Designing a nanobody against a bacterial anti-sigma factor antagonist

The target is an anti-sigma factor antagonist from unclassified bacteria: MEFKLEERSQGDVVVLDVRGNLDVQSAPTLKVRLDSLVNFGHQKIVLNLSDVGFIDSTGVGSLIYAQKIINPIKGGLRIIGITPRNLNVFSVMNLTDVFSIMKTEEAAVGSFHRDDSTVH

The starting nanobody, numbered sequentially along its chain: QVQLVESGGGLVQPGGSLRLSCAASGITSDLLSTGWYRQAPGKQRELVARSILDIYTKYADSVKGRFTISRDNDKSTVYLQMNSLKPEDTAVYYCNIVTMGAGTSDVEQSWGQGTQVTVSS

This is the structural model for those sequences.
């Protein structure tokens, strides 16, 4: 299956559906799309990883890049849909300290609207 | 197989400094993260400092501003500079690395045997 990014809007929140593997071949595509979203002024972004196959070291780097370019004071990055296949990557590296990982899309979108001055 | 050897621990007075070194060998996969953990008697092992892909660094709140993680790419050595040491820093310090192969989500954790740091007057 080829790598695909599908962009959806929920108010002022962008949900980016990621399909395929996050690796050396796909990371540039994700980075270019994120750069475009930020340059267009989007500050509230949800990455949906539910259709991601594997995430290798280059893939982890692209996710850290996303975290760095999206201003957490004005919004931030939320991650949903980590598959069981990829859970070990996140747990071994304690990536829950790096990323705001949410259980559902509804929770992720809602987290931007309950208290913009407090991020949890 | 990955082998990690820590050195640089010892006895030091409060307010003193130590530099821990971790020499790594046998790395054949991508180096994803490097870190230092510590364990005091009767306590669980805790994160001290971690660097992910050399672009993200996390420190335990108790060591922020006093400890610095770094590494030497040419020597495959990870360092922990520890300044303004306190008795509460007394513990065995462990080097940790995480490696990952290309094209997989498989990760491998490796640990050193530890080096003792004792801070007392």
């Amino acid at each position: 299956m080829e790598f695909k990014l599908e962009e959806r809007s929920q108010g002022d929140v962008v949900v980016l559906d990621v399909r395929g593997n996050l690796d050396v071949q796909s990371a540039p595509t994700l980075k270019v799309r994120l750069d475009s979203l930020v340059n267009f002024g989007h500050q509230k972004i949800v990455l949906n990883l539910s259709d991601v196959g594997f995430i290798d070291s280059t893939g982890v780097g692209s996710l850290i890049y996303a975290q760095k370019i999206i201003n957490p004071i004005k919004g931030g990055l939320r991650i949903i849909g980590i598959t069981p296949r990829n859970l070990n990557v996140f747990s071994v590296m304690n990536l829950t300290d790096v990323f705001s990982i949410m259980k559902t899309e509804e929770a992720a979108v809602g987290s931007f609207h309950r208290d913009d001055s407090t991020v949890h | 197989q990955v082998q990690l050897v820590e050195s640089g621990g010892g006895l030091v007075q409060p307010g003193g400094s130590l530099r821990l070194s971790c020499a790594a060998s046998g790395i054949t996969s991508d180096l994803l993260s490097t870190g230092w953990y510590r364990q005091a008697p009767g306590k669980q092992r805790e994160l001290v400092a971690r660097s992910i892909l050399d672009i993200y660094t996390k420190y335990a709140d108790s060591v922020k501003g006093r400890f610095t993680i770094s590494r030497d790419n040419d020597k495959s050595t990870v360092y922990l500079q520890m300044n303004s040491l306190k008795p509460e820093d007394t513990a065995v310090y462990y080097c940790n690395i995480v490696t990952m192969g290309a094209g997989t989500s498989d990760v491998e954790q490796s640990w050193g045997q530890g080096t003792q740091v004792t801070v007392s007057s």

All structures here are computed, and every change in binding is a prediction rather than a measurement.

What follows from changing the binder's tyrosine 56 to histidine in CDR2 and glutamine 109 to phenylalanine in CDR3? Predicted affinity falls, so the starting design stays. His56 still rests on the target's Val98, and Phe109 on its Val92. Unchanged partners leave the decline unexplained, though histidine offers less nonpolar surface than tyrosine.

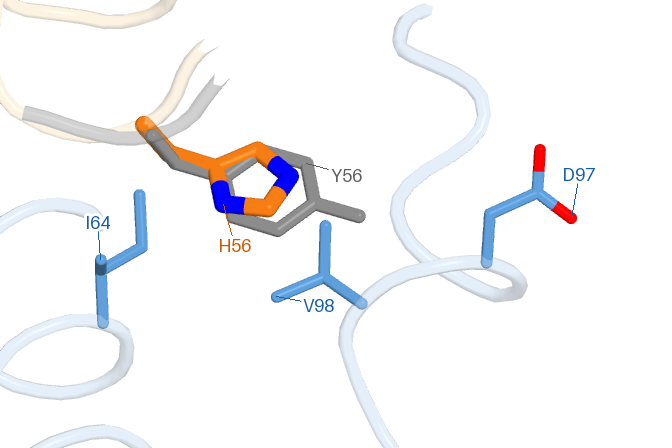
Tyrosine 56 to histidine near the target's Ile64, Asp97 and Val98, with the old side chain gray, the new one orange and target residues blue. Here and below, any dashes link polar atoms that lie close in one sampled model; the text follows the consensus of the predictions, so the two can differ.

How does a design fare with isoleucine 55 to alanine in CDR2 and glycine 103 to arginine in CDR3? The pair is predicted to boost binding and is carried forward. Position 55 trades packing on the target's Ile64 for a backbone hydrogen bond to Lys68. Arg103 keeps glycine's backbone bond to the target's Asp56 and now lies against Phe54, as does the binder's Ser105. Arginine's long side chain can cover an aromatic ring, but either substitution could account for the gain.

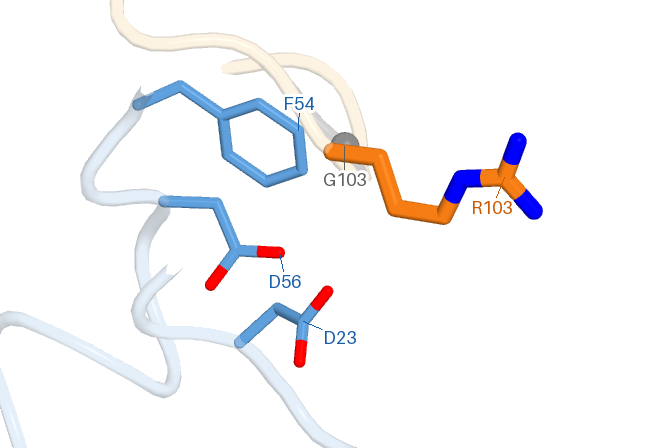
Glycine 103 to arginine beside the target's Asp23, Phe54 and Asp56.

What about aspartate 30 to arginine in CDR1, with glutamine 109 to glutamate? Predicted affinity falls steeply, and both are discarded. Asp30 was hydrogen-bonded to the target's Ser57, and Gln109 lay against Val92. The new design has no reliable placement, so its contacts are unknown. A charge beside nonpolar Val92 may be costly, but the reversal at 30 cannot be excluded.

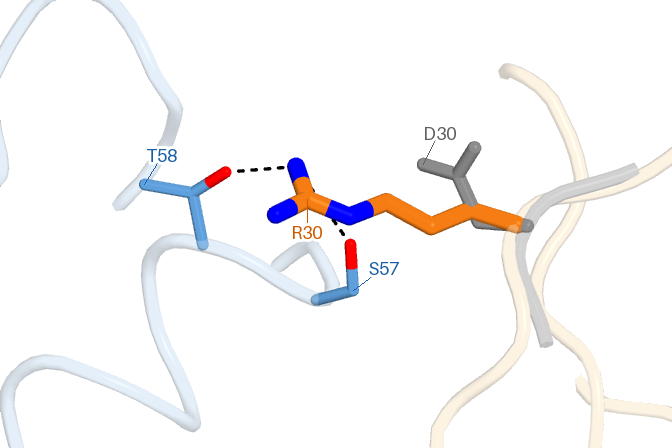
Aspartate 30 to arginine near the target's Ser57 and Thr58.

What happens with leucine 53 to isoleucine and alanine 55 to glutamate in CDR2, plus serine 105 to glutamine in CDR3? The set is predicted to be highly damaging and is dropped. Glu55 gains a salt bridge to the target's Lys68, while position 53 shifts from Val60 to Gly61. Ser105 was hydrogen-bonded to the target's Asn86 and Ile55 backbone, whereas Gln105 merely leans on Arg85. The binder's Arg103 also loses its backbone bond. Glutamine may be too long for serine's niche, and the salt bridge does not make up for the losses.

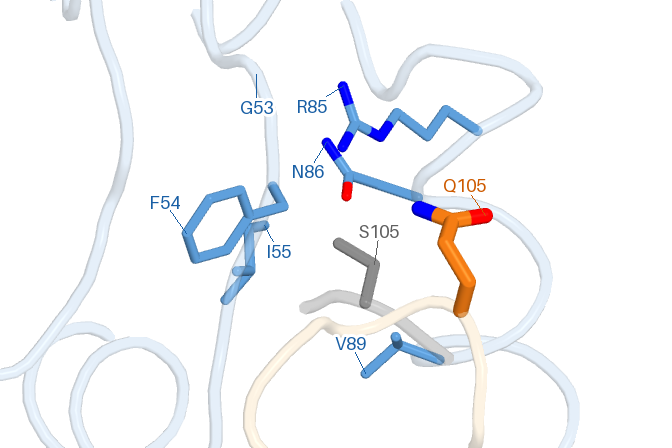
Serine 105 to glutamine among the target's Phe54, Ile55, Arg85 and Asn86.

Where do leucine 32 to glutamate in CDR1 and leucine 53 to phenylalanine lead? They are predicted to diminish binding and are not kept. Leu32 lay against the target's Ser57, Val60 and Met93, but Glu32 finds no lasting partner, plausibly because a charge is unwelcome on this largely nonpolar patch. Phe53 keeps Val60 and adds Ile64, yet the binder's Asp30 and Ala55 lose their hydrogen bonds.

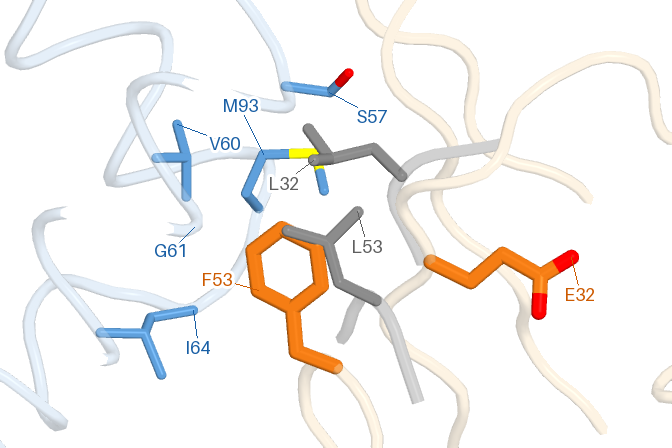
Leucine 53 to phenylalanine and leucine 32 to glutamate near the target's Ser57, Val60, Ile64 and Met93.

What is the effect of aspartate 30 to tyrosine with leucine 53 to valine? Predicted affinity drops sharply, and the best design so far stands. Tyr30 only grazes the target's Ser57, without aspartate's hydrogen bond. The shorter Val53 touches Ser57 instead of Val60, and the binder's Ser105 leaves Phe54. Both a polar link and leucine's reach may be missed.

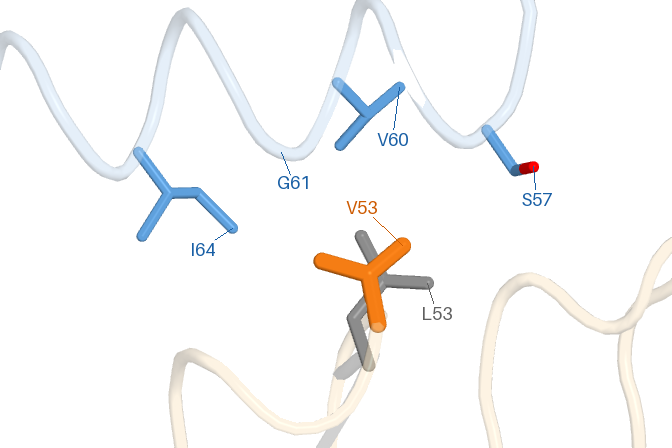
Leucine 53 to valine near the target's Ser57, Val60, Gly61 and Ile64.

How do isoleucine 52 to valine and lysine 58 to tyrosine in CDR2 combine with alanine 102 to proline in CDR3? Together they are predicted to be advantageous, giving a new best design so far. Val52 keeps the target's Ile64 and Met93 and adds Leu95. Positions 58 and 102, which only brushed the target, now make no stable contact. The binder's framework residues Tyr37 and Leu47 engage Asn94, and its Arg50 meets Met93, although Arg103 loses its backbone bond. A smaller residue at 52 may let the surfaces settle closer, and proline may stiffen CDR3, but neither is tested alone.

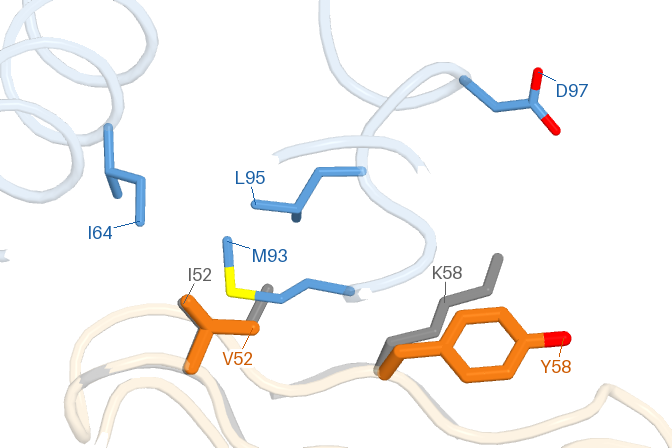
Isoleucine 52 to valine and lysine 58 to tyrosine near the target's Ile64, Met93, Leu95 and Asp97.

What comes of leucine 32 to isoleucine, alanine 55 to glycine and serine 105 to asparagine? They are predicted to diminish binding greatly and are set aside. With no dependable pose, only the earlier contacts offer clues: Leu32 on the target's Ser57 and Met93, Ala55 bonded to Lys68, and Ser105 bonded to Ile55 and Asn86. Glycine may loosen CDR2, and asparagine, like glutamine, may fit poorly where serine's small hydroxyl sat.

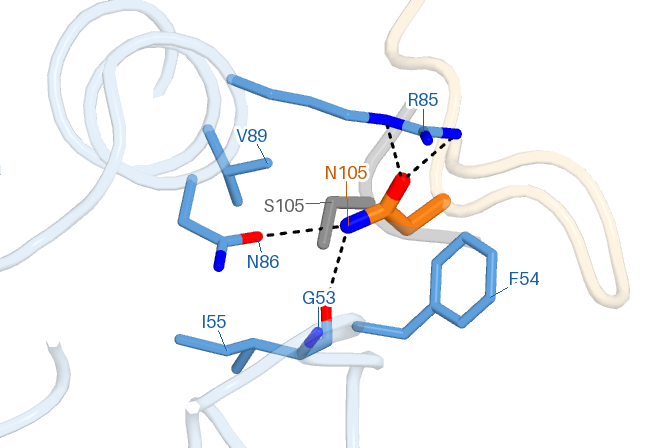
Serine 105 to asparagine among the target's Phe54, Ile55, Arg85 and Asn86.

And if aspartate 30 to arginine is paired with leucine 32 to threonine? Predicted affinity rises, and both substitutions are carried forward. Arg30 hydrogen-bonds to the target's Thr58 as well as Ser57, which suits a long side chain with several donors. Thr32 preserves the packing on Ser57 and Met93. Elsewhere, the binder's Arg103 gains a salt bridge to Asp23 and Met100 reaches Met93, while Arg50 gives up a bond to the Met93 backbone and packs against Asn94. Arg30's earlier setback may therefore have come from Glu109, or arginine may need the substitutions made since.

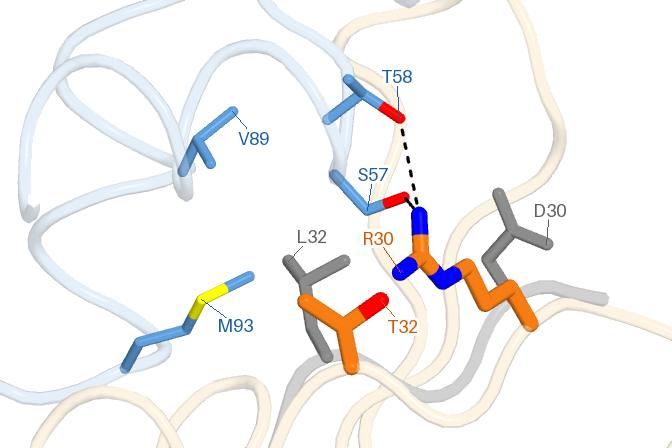
Leucine 32 to threonine and aspartate 30 to arginine near the target's Ser57, Thr58, Val89 and Met93.

How does the binder respond to threonine 32 to lysine, arginine 103 to leucine and glutamine 109 to isoleucine? Predicted affinity plunges, and none is retained. No trustworthy complex emerges. Arg103 was touching the target's Asp23, Phe54 and Asp56, and leucine cannot supply the salt bridge. Lysine also brings a charge to threonine's spot by Met93, while the effect of isoleucine beside Val92 is unknown.

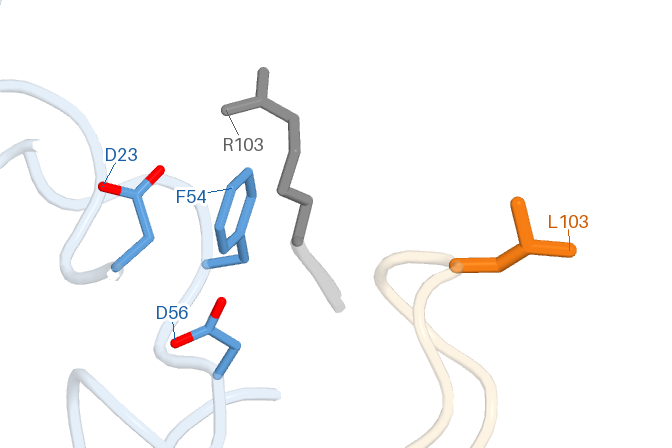
Arginine 103 to leucine, overlaid on the earlier design's pose, near the target's Asp23, Phe54 and Asp56.

What results from arginine 30 to leucine and serine 33 to histidine in CDR1, with arginine 103 to tyrosine? This design is predicted to bind far more weakly and is dropped. Its position on the target is uncertain. Leucine's side chain cannot hydrogen-bond to the target's Ser57 and Thr58, and tyrosine has no charge to pair with Asp23. Histidine may also crowd Met93, where Ser33 rested.

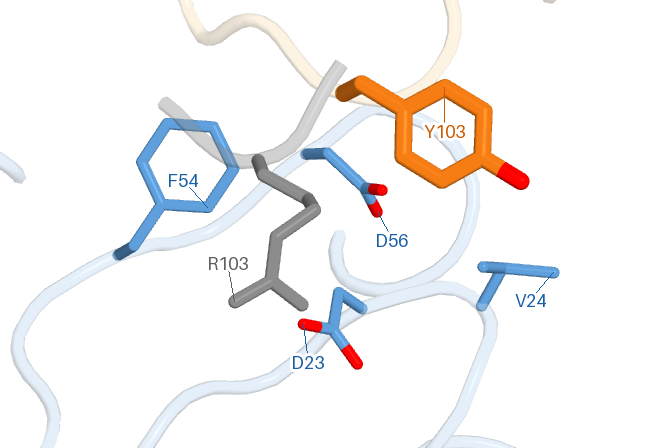
Arginine 103 to tyrosine near the target's Asp23, Val24, Phe54 and Asp56.

What do threonine 32 to valine, arginine 50 to lysine in CDR2 and alanine 55 to valine do? They are predicted to diminish binding, leaving the best design so far unchanged. All three positions keep their partners. Lys50 even adds a hydrogen bond to the target's Val92 backbone, and Val55 adds packing on Ile64. However, the binder's Arg30 loses Thr58, Ser33 loses Met93 and Val52 loses Ile64. Modest substitutions can apparently displace their neighbors.

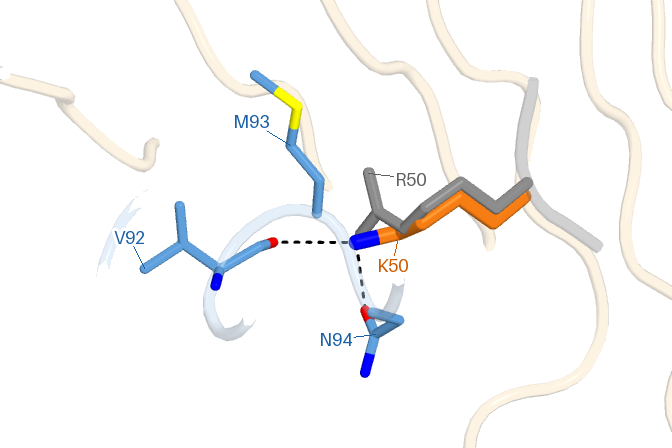
Arginine 50 to lysine beside the target's Val92, Met93 and Asn94.

What if the substitutions are arginine 30 to asparagine, serine 33 to methionine and proline 102 to lysine? They are predicted to be very damaging and are discarded. No clear pose remains to inspect. Asparagine may be too short to span the target's Ser57 and Thr58, and methionine too large for serine's place against Met93. Pro102 only skimmed the target's Asp56, so its replacement may matter through loop shape.

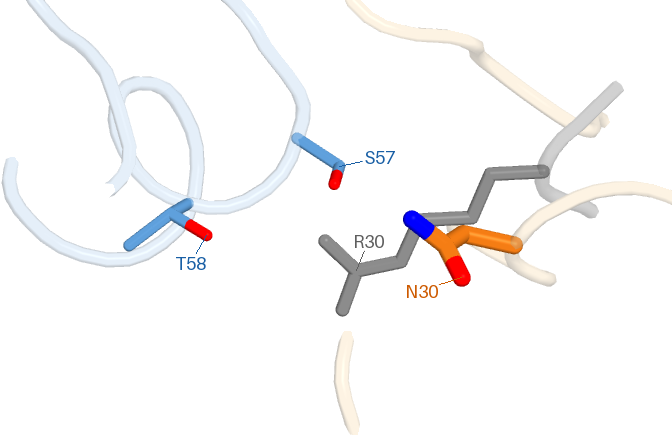
Arginine 30 to asparagine near the target's Ser57 and Thr58.

How do threonine 32 to tyrosine and tyrosine 56 to isoleucine turn out? Predicted affinity falls a long way, so neither is kept. The binder can no longer be placed with confidence. An aromatic ring may overfill threonine's space between the target's Ser57 and Met93. Meanwhile, isoleucine may not cover Ile64, Leu95 and Val98 as the broad ring of Tyr56 did.

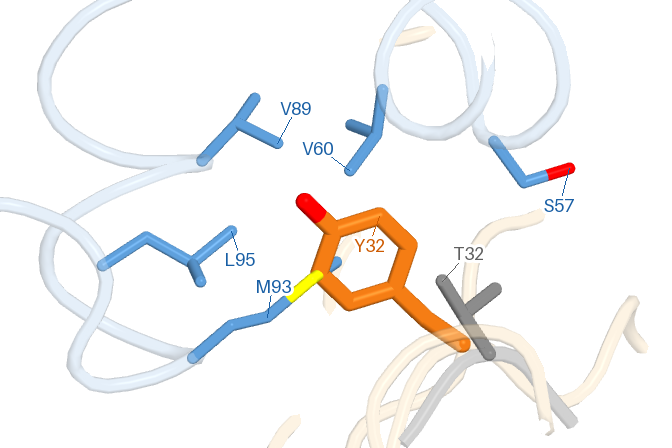
Threonine 32 to tyrosine, overlaid on the earlier design's pose, near the target's Ser57, Val60 and Met93.

What happens in CDR3 with threonine 104 to isoleucine and aspartate 106 to phenylalanine? The pair is predicted to diminish binding severely and is not adopted. The resulting pose is unreliable. Thr104 made only glancing contacts around the target's Phe54, but Asp106 formed a salt bridge with Arg85. Losing that charge pair is a plausible cause, though Ile104 may contribute.

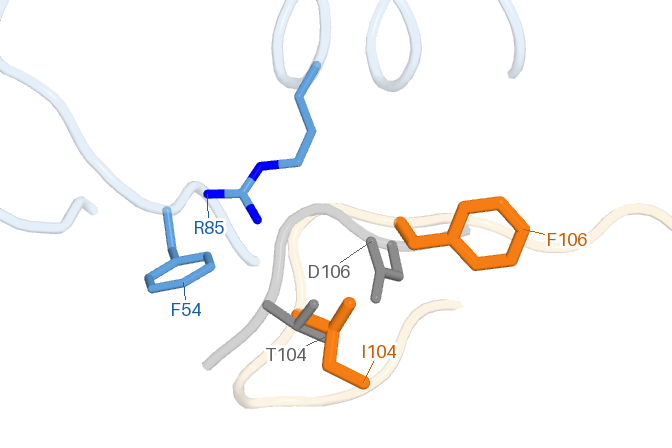
Threonine 104 to isoleucine and aspartate 106 to phenylalanine near the target's Phe54 and Arg85.

The best design overall carries Arg30, Thr32, Val52, Ala55, Tyr58, Pro102 and Arg103, has a confidently modelled interface, and is predicted to bind far better than the start: QVQLVESGGGLVQPGGSLRLSCAASGITSRLTSTGWYRQAPGKQRELVARSVLDAYTYYADSVKGRFTISRDNDKSTVYLQMNSLKPEDTAVYYCNIVTMGPRTSDVEQSWGQGTQVTVSS

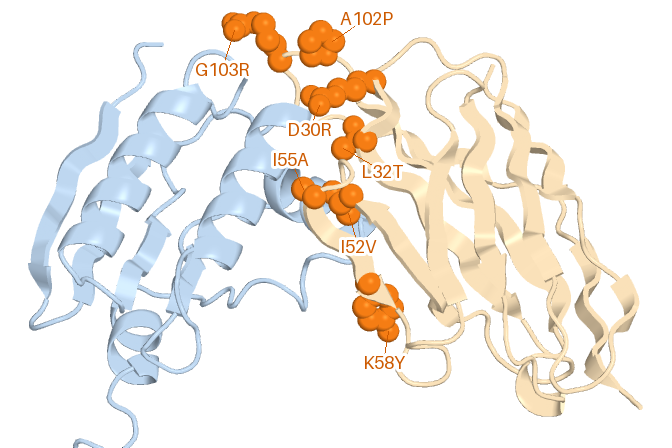
The final complex, with the target pale blue, the binder pale orange and side chains that differ from the start as orange spheres.

The predictions favor a binder that covers the target's nonpolar patch of Val60, Ile64, Val89, Val92, Met93, Leu95 and Val98 with well-fitted, uncharged side chains. On the binder, these are compact residues at 32, 33 and 52, leucine at 53, tyrosine at 56, and the unchanged Val98, Met100 and Val107, with Gln109 alongside.

Around that patch, they favor matched polar partners: a long hydrogen-bond donor at 30 for the target's Ser57 and Thr58, arginine at 103 for Asp23 and Phe54, serine at 105 for Ile55 and Asn86, and an acid at 106 for Arg85. The binder's Tyr37 and Arg50 hold Asn94, and its Ala55 backbone meets Lys68.

The predictions disfavor designs that put a charge or a ring at 32, enlarge 33 or 105, replace Leu53, Tyr56 or Gln109, or remove the charges at 103 and 106. Because substitutions always come in groups here, each of these preferences is an inference.